The target was a MerR family transcriptional regulator from Bacteroidota.

Target sequence: MKIGELSKKTGVSRDTIRFYESRGMLTEVSRPFEWNNYKDYGEQNVKRIQIIKYLQRFSFTLKECKELLDQKDANPNQCVDKNKAFKKKLAIIEKQIKELQETRDALIQLVDN

Starting minibinder sequence: HPKKISKKELKELIIKVMKETAKKLDKKTREEKAFEYKQEIKGMASLFNYELTDEEVDKIMKKANKLAEEEKKKQ

Predicted complex (target, then binder):
Amino acid sequence: MKIGELSKKTGVSRDTIRFYESRGMLTEVSRPFEWNNYKDYGEQNVKRIQIIKYLQRFSFTLKECKELLDQKDANPNQCVDKNKAFKKKLAIIEKQIKELQETRDALIQLVDN
Amino acid sequence: HPKKISKKELKELIIKVMKETAKKLDKKTREEKAFEYKQEIKGMASLFNYELTDEEVDKIMKKANKLAEEEKKKQ
């Protein structure tokens, strides 16, 4: 499919698609004609972009997203080792929550005198 | 680990995640971002090797929005 169709199907901009492509996060990208820069994107890229968008909601870095996609590509019939990756992210988020709670408690002291 | 999350458990997890997002948004913003959030729901399911129909995704969104509104009213 053309980049504009992939953009419409996924809701991400063309620039975002080019960025994912430059990071090696897309598959089945071809140039059917040597005389222009037209690119054809395989249908699997819709699901790949959907996975990236979901993982980024949980503050996964693009490197971490690529690692999970590569693991899935290598073992398509097996579960991705997502439990380990999600547990690591949960620990980071729990630490951030604790830091925010400490900040809140400090502000309460300032407001109360 | 060999234990696989069930499709039912996955849907319940997605509803919980989307409820927390919906609590932060007004109705207009939820409608404007609905397509984007549906893509994210499909992405989570695909990561766990499940495919959700558009009907299943719509039910998840409706339930998450309903639960978010119920929690706002308790405040």

All structures, and all judgments of whether a mutation strengthened, weakened or preserved binding, were computed rather than measured.

The first mutant carried L47→F and was predicted to bind more tightly than the starting design. In the binder's second helix, L47 had only grazed target I51, L55, K72 and F86. Phenylalanine packed against these and target Y54, L68 and K82, and its backbone hydrogen-bonded to K72 and K82. The larger ring probably filled this mostly hydrophobic pocket better, although binder F48 lost contact with target F86. This mutant became the reference, the design on which further mutants were built and against which they were compared.

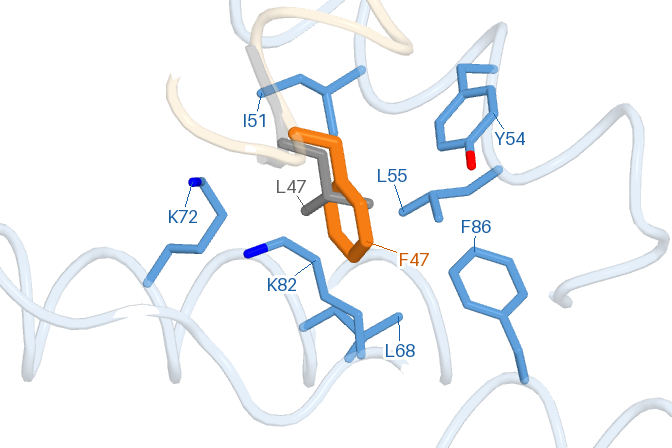
L47→F with target I51, Y54, L55, L68, K72, K82 and F86, showing the old side chain in gray, the new one in orange and target residues in blue. Throughout, dashed lines are the polar contacts of just the one model drawn; the text goes by what most predictions agree on, which may be fewer bonds.

The predicted affinity of the E40→Q, F47→L mutant was far lower than that of the reference. Binder E40, also in helix 2, had packed against target K53 and formed a salt bridge with R57. The mutant could not be placed reliably on the target, leaving its contacts unknown. Since leucine at position 47 had been less costly on its own, losing the charge at position 40 probably added to the penalty.

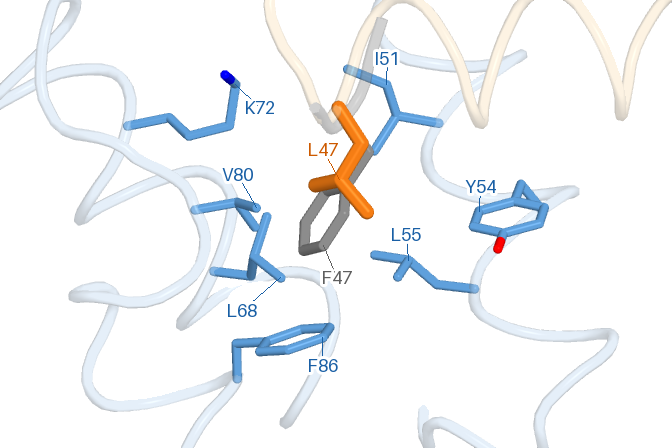
F47→L among target I51, Y54, L55, L68, K72, V80 and F86.

Modelling suggested that M44→S with S46→D greatly loosened binding. These helix 2 residues had rested against target Y54 and I51, respectively, and no dependable complex emerged after their replacement. Serine may have been too short to cover the tyrosine, and aspartate would put a charge beside a hydrophobic side chain, but the two effects were not separated.

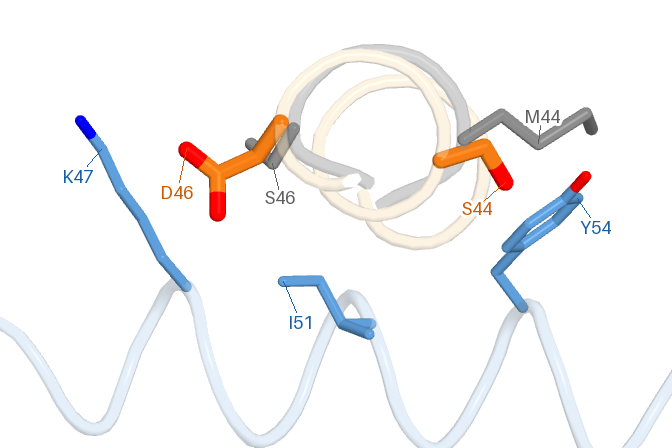
M44→S and S46→D overlaid on the reference pose, with target K47, I51 and Y54.

With Q39→S and K42→Y, predicted binding fell sharply. Both helix 2 positions had engaged target Q50, Q39 through a hydrogen bond and K42 through packing. The mutant's binding mode was uncertain. Serine might have fallen short of the hydrogen bond, or the rigid tyrosine might have fitted poorly where a flexible lysine had lain.

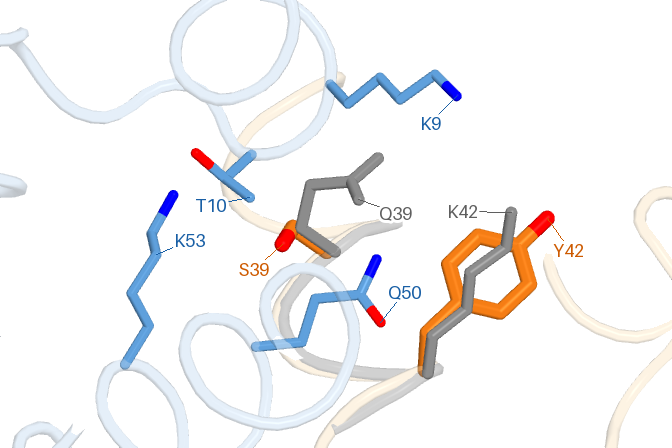
Q39→S and K42→Y with target K9, T10, Q50 and K53.

Incorporating Q39→A and F47→V was predicted to reduce affinity severely. No trustworthy interface was obtained, but alanine cannot make the side-chain hydrogen bond to target Q50, and valine would reach less far than phenylalanine toward target L55 and L68. Either loss could have accounted for the result.

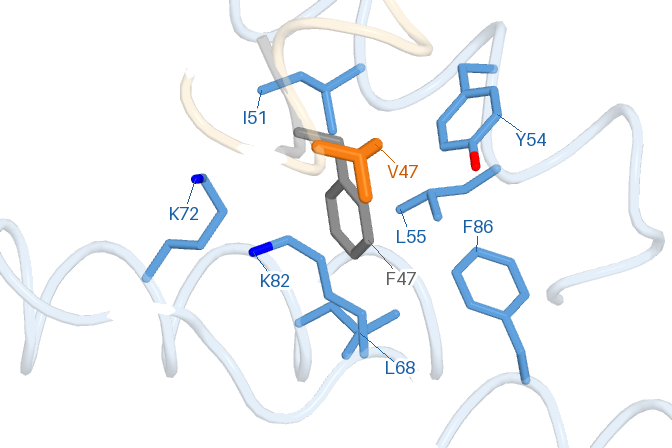
F47→V overlaid on the reference pose, with target I51, Y54, L55, L68, K72, K82 and F86.

Against the reference, N49→F lost heavily on predicted binding. N49, in the loop after the binder's second helix, had hydrogen-bonded to target K72. Although the mutant's position on the target was unresolved, this single mutation suggested that the site needed a compact polar group. Phenylalanine adds bulk and lacks the oxygen that can accept a hydrogen bond from lysine.

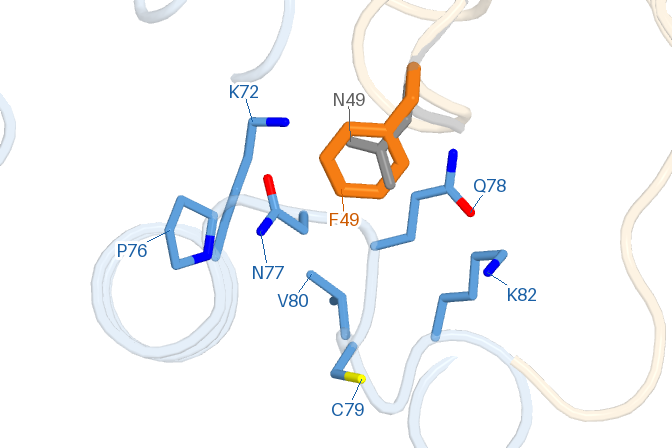
N49→F with target K72, P76, N77, Q78, C79, V80 and K82.

The next mutant combined Q39→Y with K42→H and was predicted to be a much looser binder than the reference. Rings replaced both flexible side chains that had met target Q50, and the new contacts could not be established. Smaller and larger replacements for binder Q39 had now both fared poorly, consistent with a need for glutamine's reach and hydrogen bonding, though each had come with a second mutation.

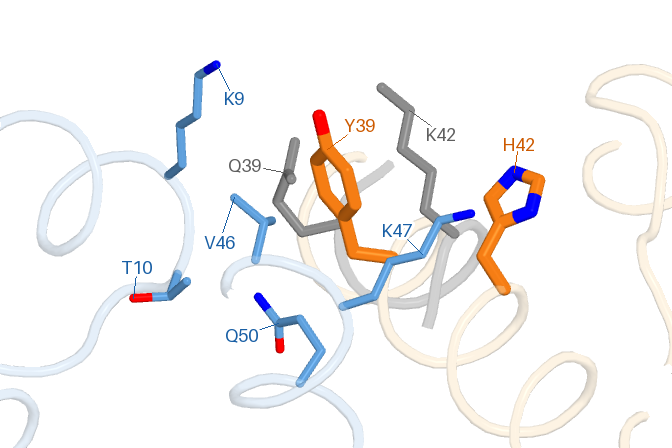
Q39→Y and K42→H with target K9, T10, V46, K47 and Q50.

For F35→E with F47→T, the computed affinity was far below that of the reference. Binder F35, in helix 2, had lain against target K9 and G11, while F47 had filled the pocket around target L55. The mutant had no well-defined bound arrangement. Exchanging both rings for polar side chains plausibly removed packing at two separate points along the helix.

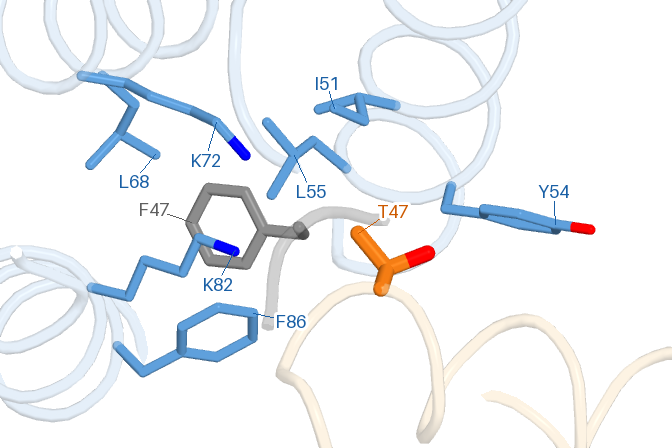
F47→T among target I51, Y54, L55, L68, K72, K82 and F86.

The modelled complex suggested that L13→E with E36→D tightened binding. In helix 2, E36 had only brushed target K53, whereas D36 formed a salt bridge with it, perhaps because the shorter side chain positioned its charge better. Binder position 13, in helix 1, had no persistent target contact before or after. Elsewhere, binder Q39 gained packing with target K53, and binder N49 a hydrogen bond to the backbone of target Q78. Binder F47 reached target V80 but lost its backbone hydrogen bond to K82. The contacts pointed toward D36, but neither mutation was tested alone. Both were carried into the new reference.

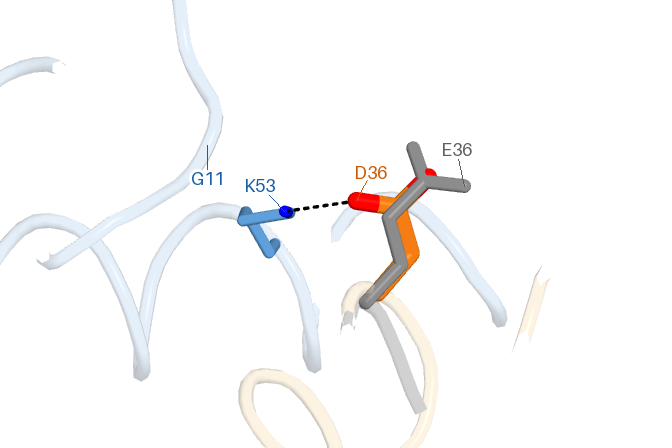
E36→D with target G11 and K53.

With F35→E alone, predicted binding dropped steeply. The binder's phenylalanine had covered target K9, T10 and G11, where a helix gives way to a loop, but glutamate made no lasting contact. Binder Q39 gained a hydrogen bond to the backbone of target K9, while binder N49 lost its bond to target Q78. Despite the nearby lysines, this patch appeared to favor a broad nonpolar face over a negative charge.

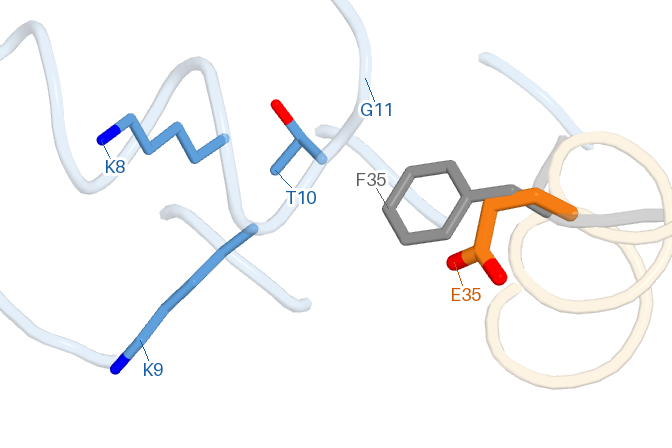
F35→E with target K8, K9, T10 and G11.

Introducing P2→R and F47→V was expected to lower affinity greatly. P2, in the binder's N-terminal loop, had packed against target D81. Arginine could in principle pair with that aspartate, but the complex was too uncertain to show whether it did. As in the earlier valine mutant, an underfilled pocket around binder position 47 was a plausible cause, though not an isolated one.

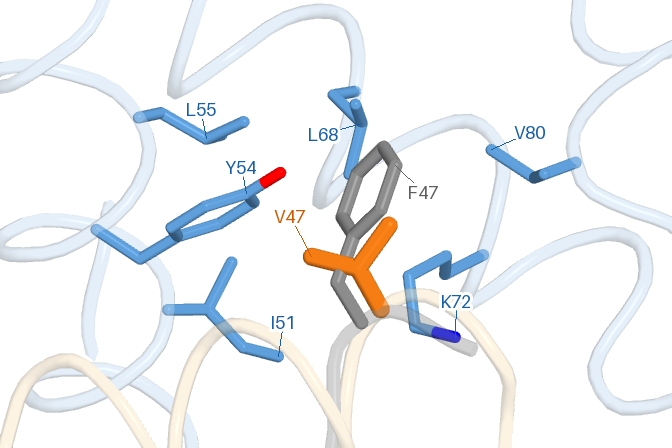
F47→V among target I51, Y54, L55, L68, K72 and V80.

Compared with the reference, K42→V with F47→N lost by a wide margin in predicted binding. No credible placement was found for this mutant. Valine would offer target Q50 less reach than lysine and is less favorable in a helix, while asparagine would bring a small polar amide to the hydrophobic surface of target L55 and L68.

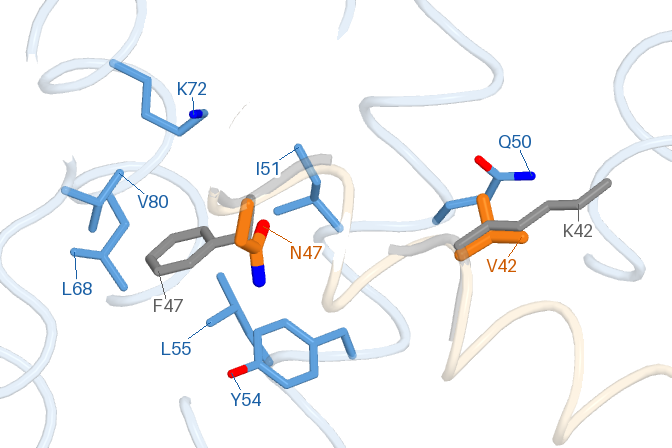
K42→V and F47→N overlaid on the reference pose, with target Q50, I51, Y54, L55, L68, K72 and V80.

F47→Q and E51→D were evaluated together, and the resulting binder was predicted to hold the target far more loosely. Binder loop residue E51 had formed a salt bridge with target K47. The new contacts were indeterminate, but aspartate might have been too short to keep that bridge, and glutamine was probably a poor substitute for the ring in the hydrophobic pocket.

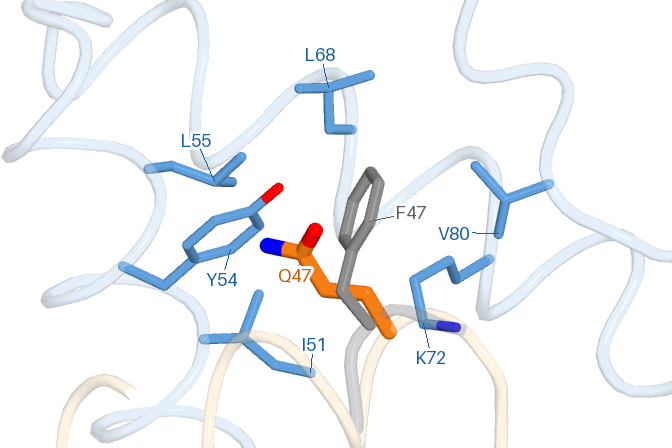
F47→Q overlaid on the reference pose, with target I51, Y54, L55, L68, K72 and V80.

The D36→T, G43→L mutant had a much lower computed affinity than the reference. Threonine removed the charge that had paired with target K53. G43, in the binder's second helix, had lightly touched target Q50, I51 and Y54, so leucine may have crowded a place where the two proteins approached closely. Without a reliable structure, neither explanation could be confirmed.

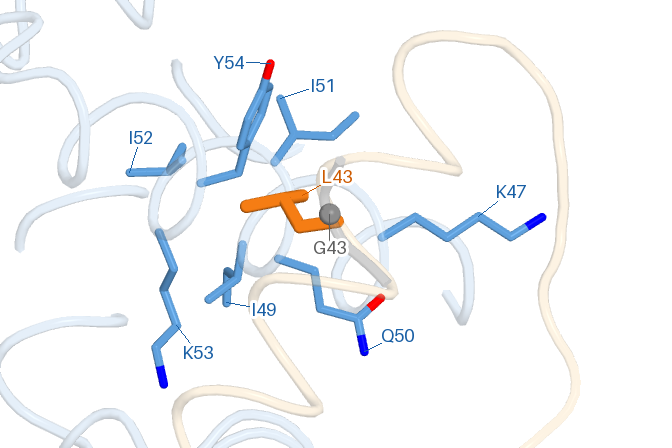
G43→L overlaid on the reference pose, with target residues including K47, Q50, I51 and Y54.

The calculations indicated that E40→R with G43→V weakened binding drastically. The bound geometry was unclear, but arginine would replace the salt bridge to target R57 with a positive charge facing both R57 and K53. Valine, like leucine before it, would add bulk at binder position 43. Repulsion, crowding or both could have been responsible.

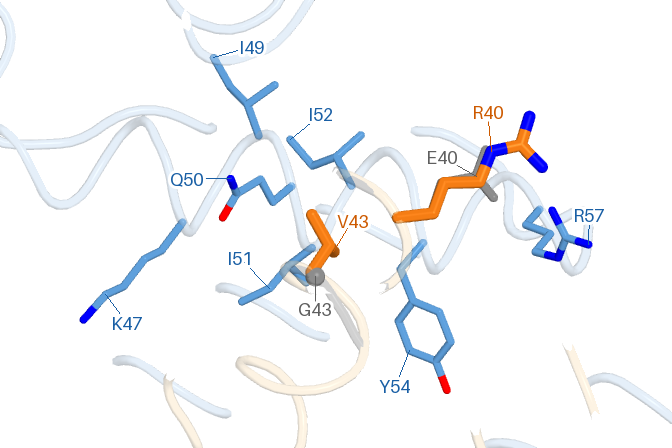
E40→R and G43→V overlaid on the reference pose, with target residues including Q50, I51, Y54 and R57.

With M18→R and N49→S, modelled binding went down markedly. M18, in the binder's first helix, had made glancing contact with target R57, which an arginine might repel. Serine, although polar, may have been too short to reproduce the hydrogen bonds from binder N49 to target K72 and the Q78 backbone. The mutant gave no convincing complex in which to check either idea.

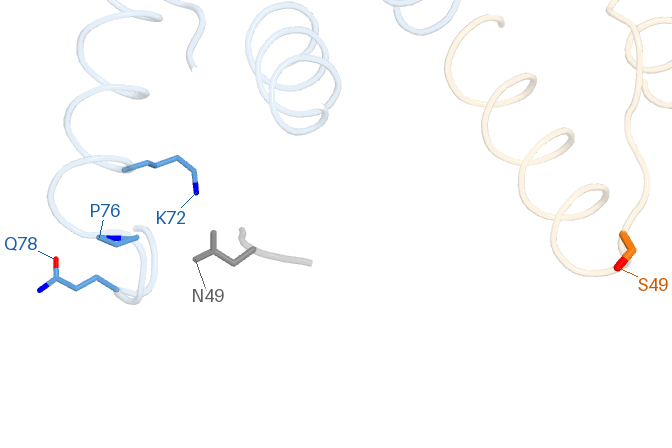
N49→S overlaid on the reference pose, with target K72, P76 and Q78.

Incorporating S46→L and F48→I was predicted to boost affinity. Near the end of the binder's second helix, S46 had packed only against target I51. Leucine extended this to target K47 and Q50 and made a backbone hydrogen bond to K72. Binder I48 kept the contact with target K82 and exchanged V80 for C79. Binder E13 also gained a salt bridge with target K82, while binder F47 stopped packing against target I51 and K72. Leucine's larger nonpolar surface may have helped, but the contributions were not separated. Both mutations were retained.

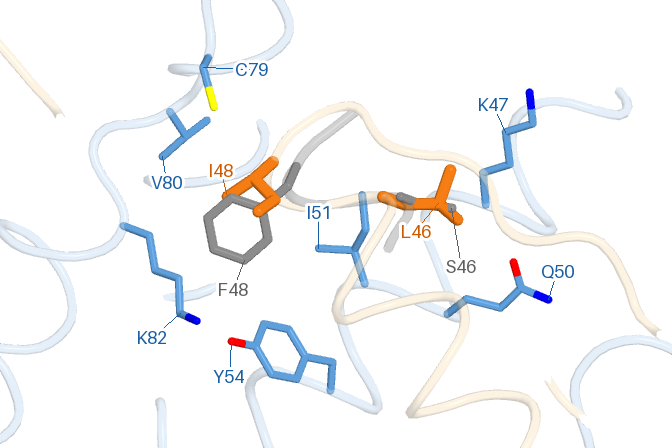
S46→L and F48→I with target K47, Q50, I51, Y54, C79, V80 and K82.

The best design overall thus carried L13→E, E36→D, S46→L, L47→F and F48→I. Its interface was modelled with confidence, and it was predicted to bind far better than the starting design.

Final sequence: HPKKISKKELKEEIIKVMKETAKKLDKKTREEKAFDYKQEIKGMALFINYELTDEEVDKIMKKANKLAEEEKKKQ

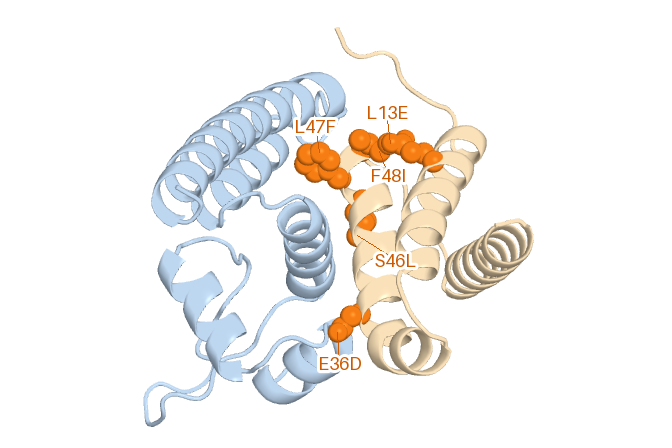
The whole final complex, with the target in pale blue, the binder in pale orange and side chains that differ from the start as orange spheres.

Taken together, the predictions favored a binder whose second helix presented nonpolar side chains to the target. The clearest cases were the aromatic rings of binder F47, in the pocket lined by target Y54, L55, L68 and V80, and binder F35, over target K9, T10 and G11. Paired mutations gave less direct support for binder M44 against target Y54, and for the aliphatic binder residues L46 and I48 on either side of F47.

Around this core, the favored polar residues matched a largely basic target surface. Binder D36, E40, E51 and E13 paired with target K53, R57, K47 and K82, respectively. Binder Q39 and K42 met target Q50, and the amide of binder N49 linked the loop to target K72 and Q78. The predictions disfavored smaller or polar residues at binder position 47, glutamate at 35 and a bulky ring at 49. On the evidence of double mutants only, they also argued against enlarging G43, neutralizing or reversing the charge of E40, placing an acid at position 46, and replacing Q39 or K42.